# Changes to a minibinder for archaeal 6-hydroxymethyl-7,8-dihydropterin pyrophosphokinase

Target sequence: MKQGVWLPFYEAISAEFGYLREQDLECAGLLNSFLEPPDLGRLESLILGQTVNVFGAGPSLEKLKSIPDGVNIACDGTSSFLLEKGVVPDIIVTDLDGRVDDLLGADEKGALIVLHAHGDNRDRVARLGPQFNNLYGTTQTEVFGNLLNFGGFTDGDRAVFLAEHFKPSLIRLFGMDFNSLPGRYSFTEPDAGEVKKKKLKWAKKLIQYLIDHSDVKIEFA

Starting binder, 63 residues: MKKRMLKIYKKDGSLFLPFPFLEDGSVDAPEGYLVIESSDEIFERVKNKFKRNPNLVVEEVKE

Predicted structure:
Amino acid sequence: MKQGVWLPFYEAISAEFGYLREQDLECAGLLNSFLEPPDLGRLESLILGQTVNVFGAGPSLEKLKSIPDGVNIACDGTSSFLLEKGVVPDIIVTDLDGRVDDLLGADEKGALIVLHAHGDNRDRVARLGPQFNNLYGTTQTEVFGNLLNFGGFTDGDRAVFLAEHFKPSLIRLFGMDFNSLPGRYSFTEPDAGEVKKKKLKWAKKLIQYLIDHSDVKIEFA
Amino acid sequence: MKKRMLKIYKKDGSLFLPFPFLEDGSVDAPEGYLVIESSDEIFERVKNKFKRNPNLVVEEVKE
């Protein structure tokens, strides 16, 4: 997604959820302070021309019996789902809401970690971010230093935008249940249901934008 | 696994880290400090990642 298209979405999302740009920039600066220059060639080598599977934490994920062939992108807690099936994700898109030991373990096994900096996760970014070897960083605001911004809001839709950026042959979406409450791999607090529903409406809108404007085939599994 | 602490600040002496509030609203360190519970290997990695930044000063806190 081009930055001129993303920024209006960011402004609307920030207004709805009360996010402060200063806090987002502070966390982005923190993340940037320990990032190396991003190796975009590694991401491109995984994704270009491939079938990419993106795993969201919706309830339908729990019905999936085996992991299909392709490049696997997990989103926070869905890394645990893949690991339980004996599959190491190729890429993990995260704001560090998942199980830390699973994220670190996957990183040790070669998973590429795409860590998002947002005002709400600055302490996790500071404590956990520097522990990863295969680390990329994203921000919700303007890009500076070694930070990236592929577009997207939630981990799930950010993962779809990341995949689309590198021109795969196909993106398949698993566990992308925009009208449902989160599944057990979301690790969301029970009382956050209404906020989560509002976030999923934005995720749906952003993924639909991508479907409407991209030459990459995107299908719900 | 061992709990250790780093002090991290900008070269001009100003604070770099925000006040270290946890998600439950508590604190586990003074402002400007980072608490890490990790193996020796991970702790050195964290320390070195911050040390590579020429705008920061990193000090290991004994105790």

All structures and binding effects here are computed, and it would take experiments to confirm them.

## Trial 1: L34S

Binder L34, on the second strand, rests against target A126 and R127. The L34S variant is predicted to lose affinity. Serine makes no lasting contact, and binder P18 and F21 lose their hold on target R122 and D123. The small polar side chain probably leaves a gap where leucine supported the interface.

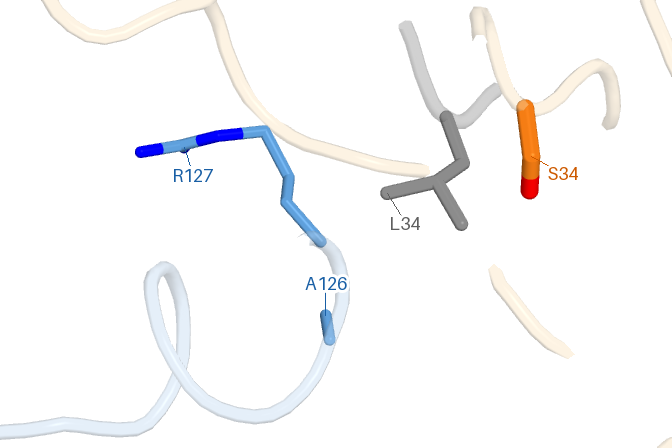
L34S beside target A126 and R127, with the old side chain gray, the new one orange and target residues blue. The close-ups each come from a single predicted structure, whose polar contacts are dashed; only those that persist from model to model count as bonds in the text.

## Trial 2: D28V+R45L

Binder D28, in a loop, forms a salt bridge with target R127. Binder R45, on the helix, hydrogen-bonds to the backbone of target Q131 and lies against N133. In the prediction, the variant performs far worse than the starting design. It finds no reliable placement on the target. Neither new side chain can make those polar bonds, but their separate effects are unresolved.

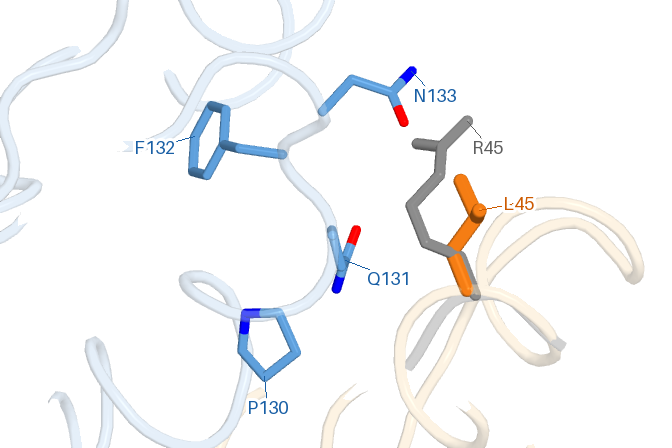
R45L with target P130, Q131, F132 and N133, the variant overlaid on the earlier design's pose.

## Trial 3: E23Y

Binder loop residue E23 pairs with target R124 in a salt bridge. The computed takeaway for E23Y is that binding deteriorates. Tyrosine lies against target R127 instead. Binder F19 and F21 pick up contacts with target R122 and A126, while the P18 contact and F21 hydrogen bond disappear. The new packing apparently cannot make up for these losses and the missing charge pair.

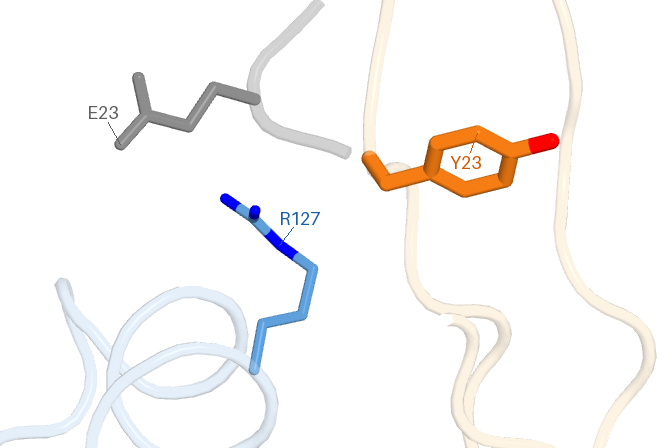
E23Y with target R127, the old binder overlaid on the new pose.

## Trial 4: R45L+V46H

Binder R45 engages target Q131 and N133, and its helix neighbor V46 sits against P130 and Q131. With R45L+V46H, the binder is expected to bind far worse. Its position on the target becomes uncertain. Losing arginine's hydrogen bond or crowding valine's site with a polar ring could each contribute.

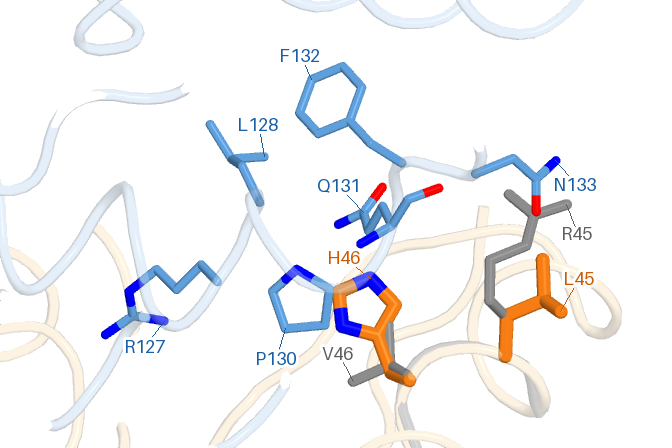
R45L+V46H with target R127, L128, P130, Q131, F132 and N133, the variant overlaid on the earlier design's pose.

## Trial 5: R45H

Binder R45, which reaches the backbone of target Q131, now changes alone. The starting design is predicted to remain much the better binder. The variant has no dependable docked arrangement. Histidine can donate a hydrogen bond, but it is shorter and mostly uncharged, suggesting that this site needs arginine's reach or charge.

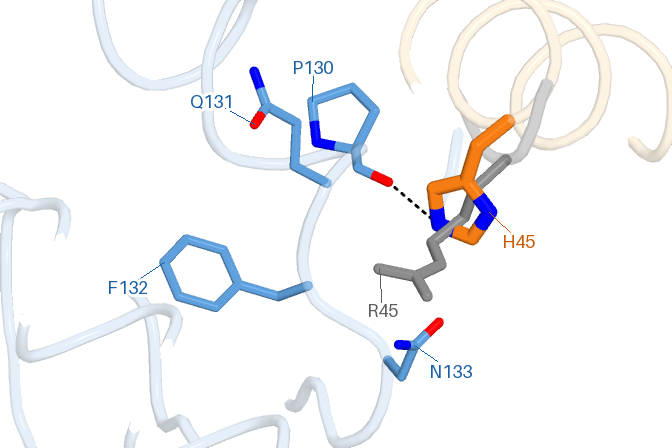
R45H with target P130, Q131, F132 and N133.

## Trial 6: P20K

Binder P20, in a loop, only grazes target D123 and R127. The P20K variant is expected to lose affinity. Lysine finds no stable partner, and binder P18 and F21 again lose their links to target R122 and D123. A flexible, positive side chain may sit poorly near these arginines and hold the loop less firmly.

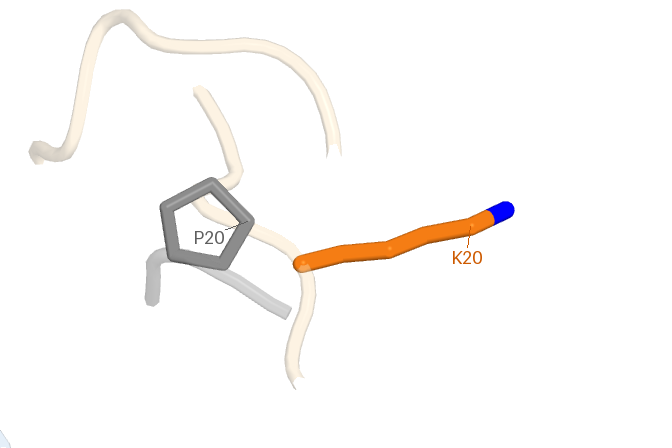
P20K, the old binder overlaid on the new pose, with no target residue near enough to draw.

## Trial 7: L22N

Binder loop residue L22 lightly touches target R127. As modelled, L22N performs worse than the starting design. Asparagine brushes target D123 instead, and binder F21 loses its backbone hydrogen bond to that residue. Leucine may help position the loop despite its faint contact.

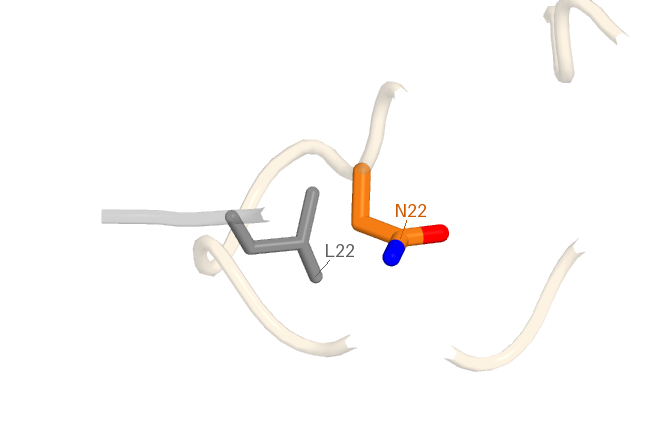
L22N, the old binder overlaid on the new pose, with no target residue within drawing range.

## Trial 8: F21Y

Binder F21 makes a backbone hydrogen bond to target D123. For F21Y, predicted binding improves. Tyrosine only skims target R122, D123 and R127, but binder P20 gains a backbone hydrogen bond to R127. The benefit may therefore come from a shift in the loop. F21Y is carried forward.

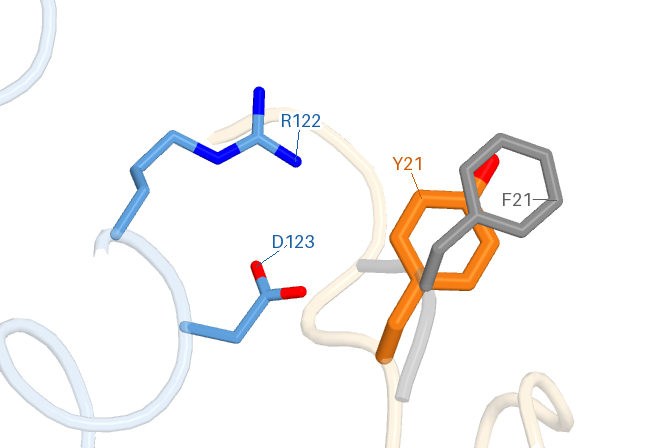
F21Y with target R122 and D123.

## Trial 9: V27P+D40E

Neither binder V27, in a loop, nor D40, on the helix, consistently touches the target. With V27P+D40E, the binder is predicted to bind worse than the best design so far. Both positions stay out of contact, yet target R127 loses its hydrogen bond with binder P20 and its salt bridge with D28. Proline could distort the loop beside D28, though D40E may also contribute.

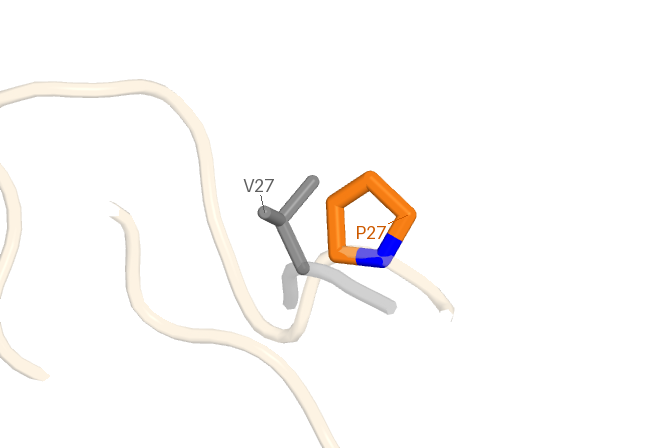
V27P, with no target residue close enough to show.

## Trial 10: K47Y

Binder K47 lies on the helix without a regular target partner. Set against K47Y, the best design so far is computed to be the better binder. Tyrosine also stays clear of the target, and binder P20 and D28 again lose their bonds to target R127. The contacts do not explain this distant effect.

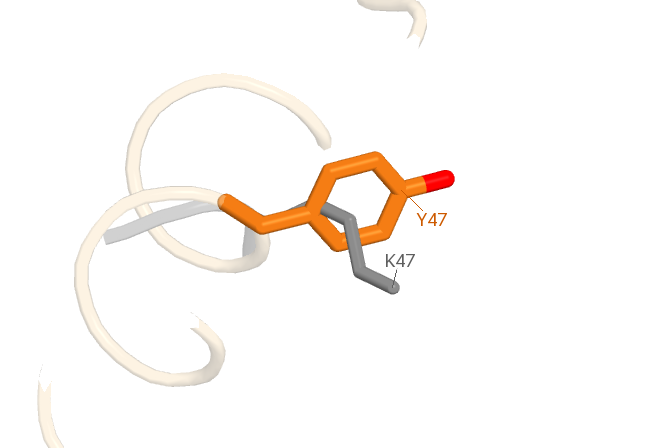
K47Y, with no target residue near enough to draw.

## Trial 11: V57I

Binder V57, on the third strand, has no persistent target contact. The V57I variant is predicted to lose affinity. Isoleucine has none either, and the contacts offer no explanation.

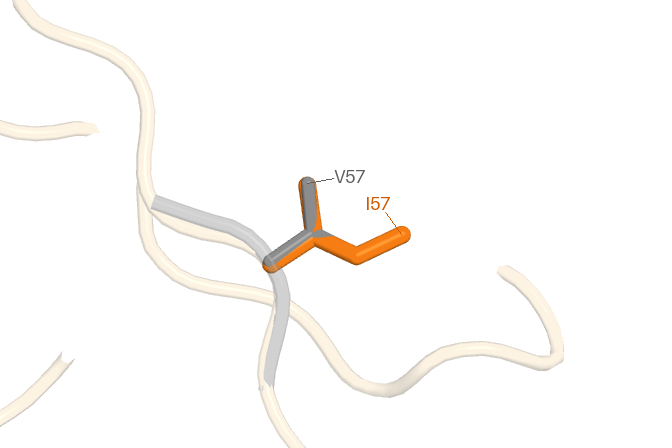
V57I, with no target residue within drawing range.

## Trial 12: Y21K+E23D

Binder Y21 skims target R122, D123 and R127, while E23 pairs with R124. In the model, Y21K+E23D performs better than the best design so far. K21 makes backbone hydrogen bonds to target D123 and R127, D23 keeps the salt bridge, and binder L22 settles against R127. Lysine near an aspartate and a shorter acid may both help seat the loop, so neither gets sole credit. Both changes are kept.

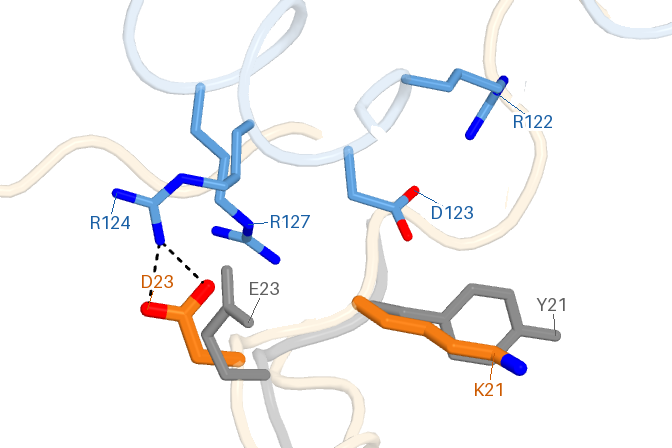
Y21K+E23D with target R122, D123, R124 and R127.

## Trial 13: K21R+L34W

Binder K21 hydrogen-bonds through its backbone to target D123 and R127, and L34 leans on R127. Here, predicted binding deteriorates sharply. R21 gives up those bonds for a salt bridge with target E26, W34 touches A126, and binder L22 loses R127. The new charge pair or the bulky tryptophan could be drawing the binder away from R127.

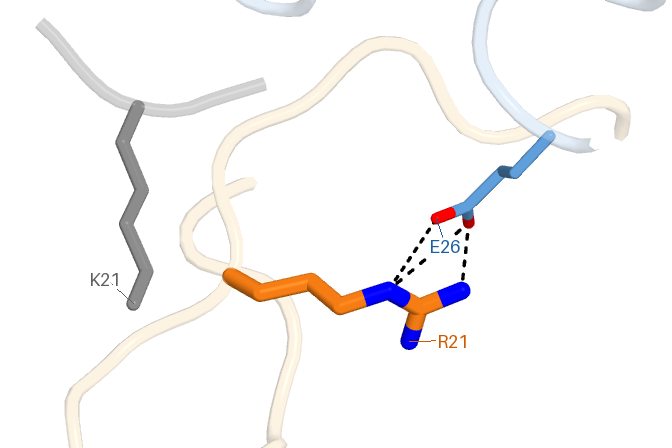
K21R with target E26, the old binder overlaid on the new pose.

## Trial 14: L17Q+P20D

Binder loop residue L17 brushes target L30 and A126, while P20 lies against R127 and makes a backbone hydrogen bond to it. With L17Q+P20D, the binder is expected to bind far worse. Q17 merely grazes target R122, and D20 has no lasting contact. Replacing nonpolar side chains with polar ones probably unseats the loop, though the pair cannot be separated.

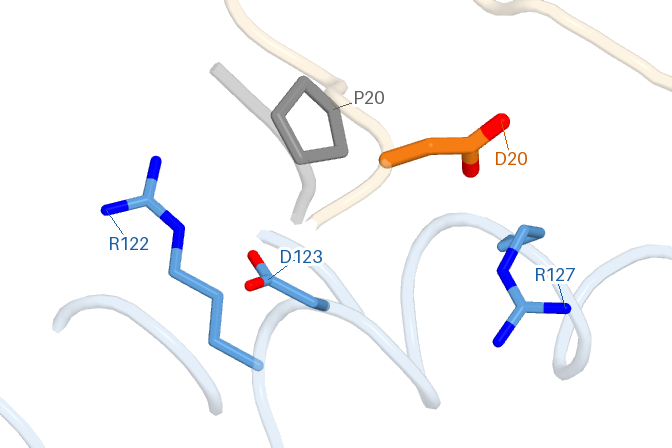
P20D with target R122, D123 and R127.

## Trial 15: P20V

Binder P20 holds target R127 by packing and a backbone hydrogen bond. With P20V, the best design so far is predicted to be outperformed by a wide margin. Valine keeps that bond and nestles against target D123, A126 and R127. Its compact, branched side chain seems to fill a nonpolar patch that proline covers only partly and that charged residues do not suit. P20V is carried forward.

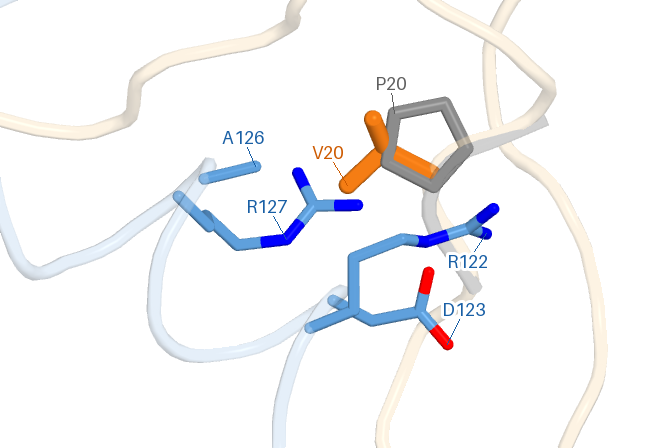
P20V with target R122, D123, A126 and R127.

## Trial 16: V20G

Binder V20 sits among target D123, A126 and R127. The V20G variant is expected to lose a great deal of affinity. Glycine only brushes D123, and binder K21 and K49 lose their packing against target D123 and F34. A potentially repulsive approach between binder E41 and target E108 also disappears. Glycine likely empties the patch and loosens the loop, which suggests that valine contributes more than just removing proline.

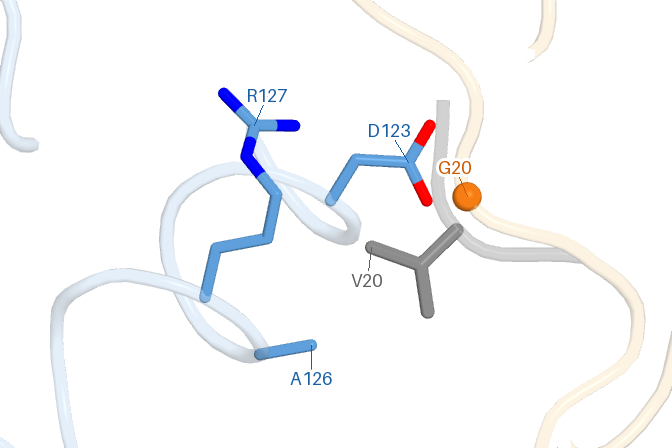
V20G with target D123, A126 and R127.

## Trial 17: R45L

In the best design so far, binder R45 forms a salt bridge with target E108 besides its contacts with Q131 and N133. As computed, R45L performs far worse. Leucine merely rests against Q131. Binder L17 and F50 gain contact with target L30, and K49 hydrogen-bonds to the backbone of P130. Binder V20 loses target A126, I36 loses R127, and E41 moves away from E108. Arginine's polar bonds appear to anchor the helix, consistent with every earlier replacement here.

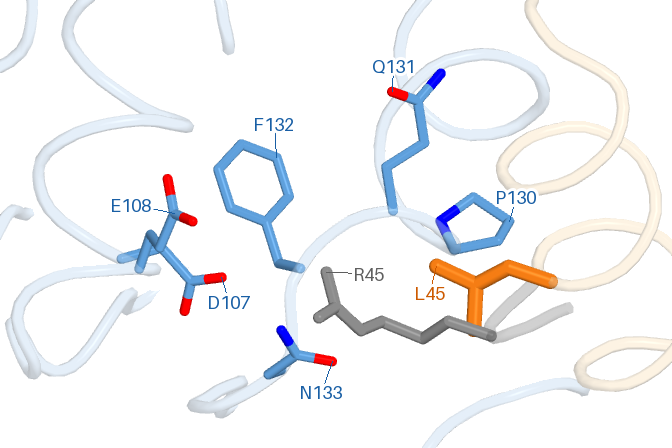
R45L with target D107, E108, P130, Q131, F132 and N133.

## The best design overall

The design from trial 15 carries P20V+F21K+E23D relative to the start. It is predicted to bind far better, and its interface is modelled with confidence.

Final sequence: MKKRMLKIYKKDGSLFLPFVKLDDGSVDAPEGYLVIESSDEIFERVKNKFKRNPNLVVEEVKE

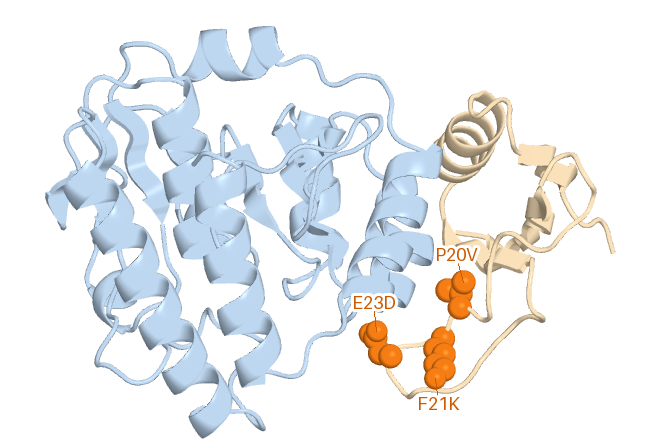
The final complex, with the target pale blue, the binder pale orange and the side chains that differ from the start as orange spheres.

## What this target wants from a binder

The predictions favor a loop seated closely along target R122 to R127. Binder position 20 suits a compact nonpolar side chain, with valine the best tried, and backbone hydrogen bonds from positions 19 to 21 secure the loop. Lysine at 21 works together with aspartate at 23. Acids at binder 23 and 28 complement target R124 and R127, and leucine is favored at 22 and 34.

On the binder helix, the predictions favor arginine at 45, reaching target E108 and the backbone of Q131. Binder I42, V46, K49 and F50 together cover target F34, P130 and Q131. Binder R52 pairs with target E36, N53 bonds to the backbone of S33, and F16 lies against L30 and S33, though none of these positions is tested alone.

The predictions argue against replacing binder R45, putting glycine or a charge at 20, trading the acid at 23 for an aromatic ring, or putting small polar residues at 22 or 34. Even positions away from the target, such as binder 47 and 57, cannot be assumed free to change.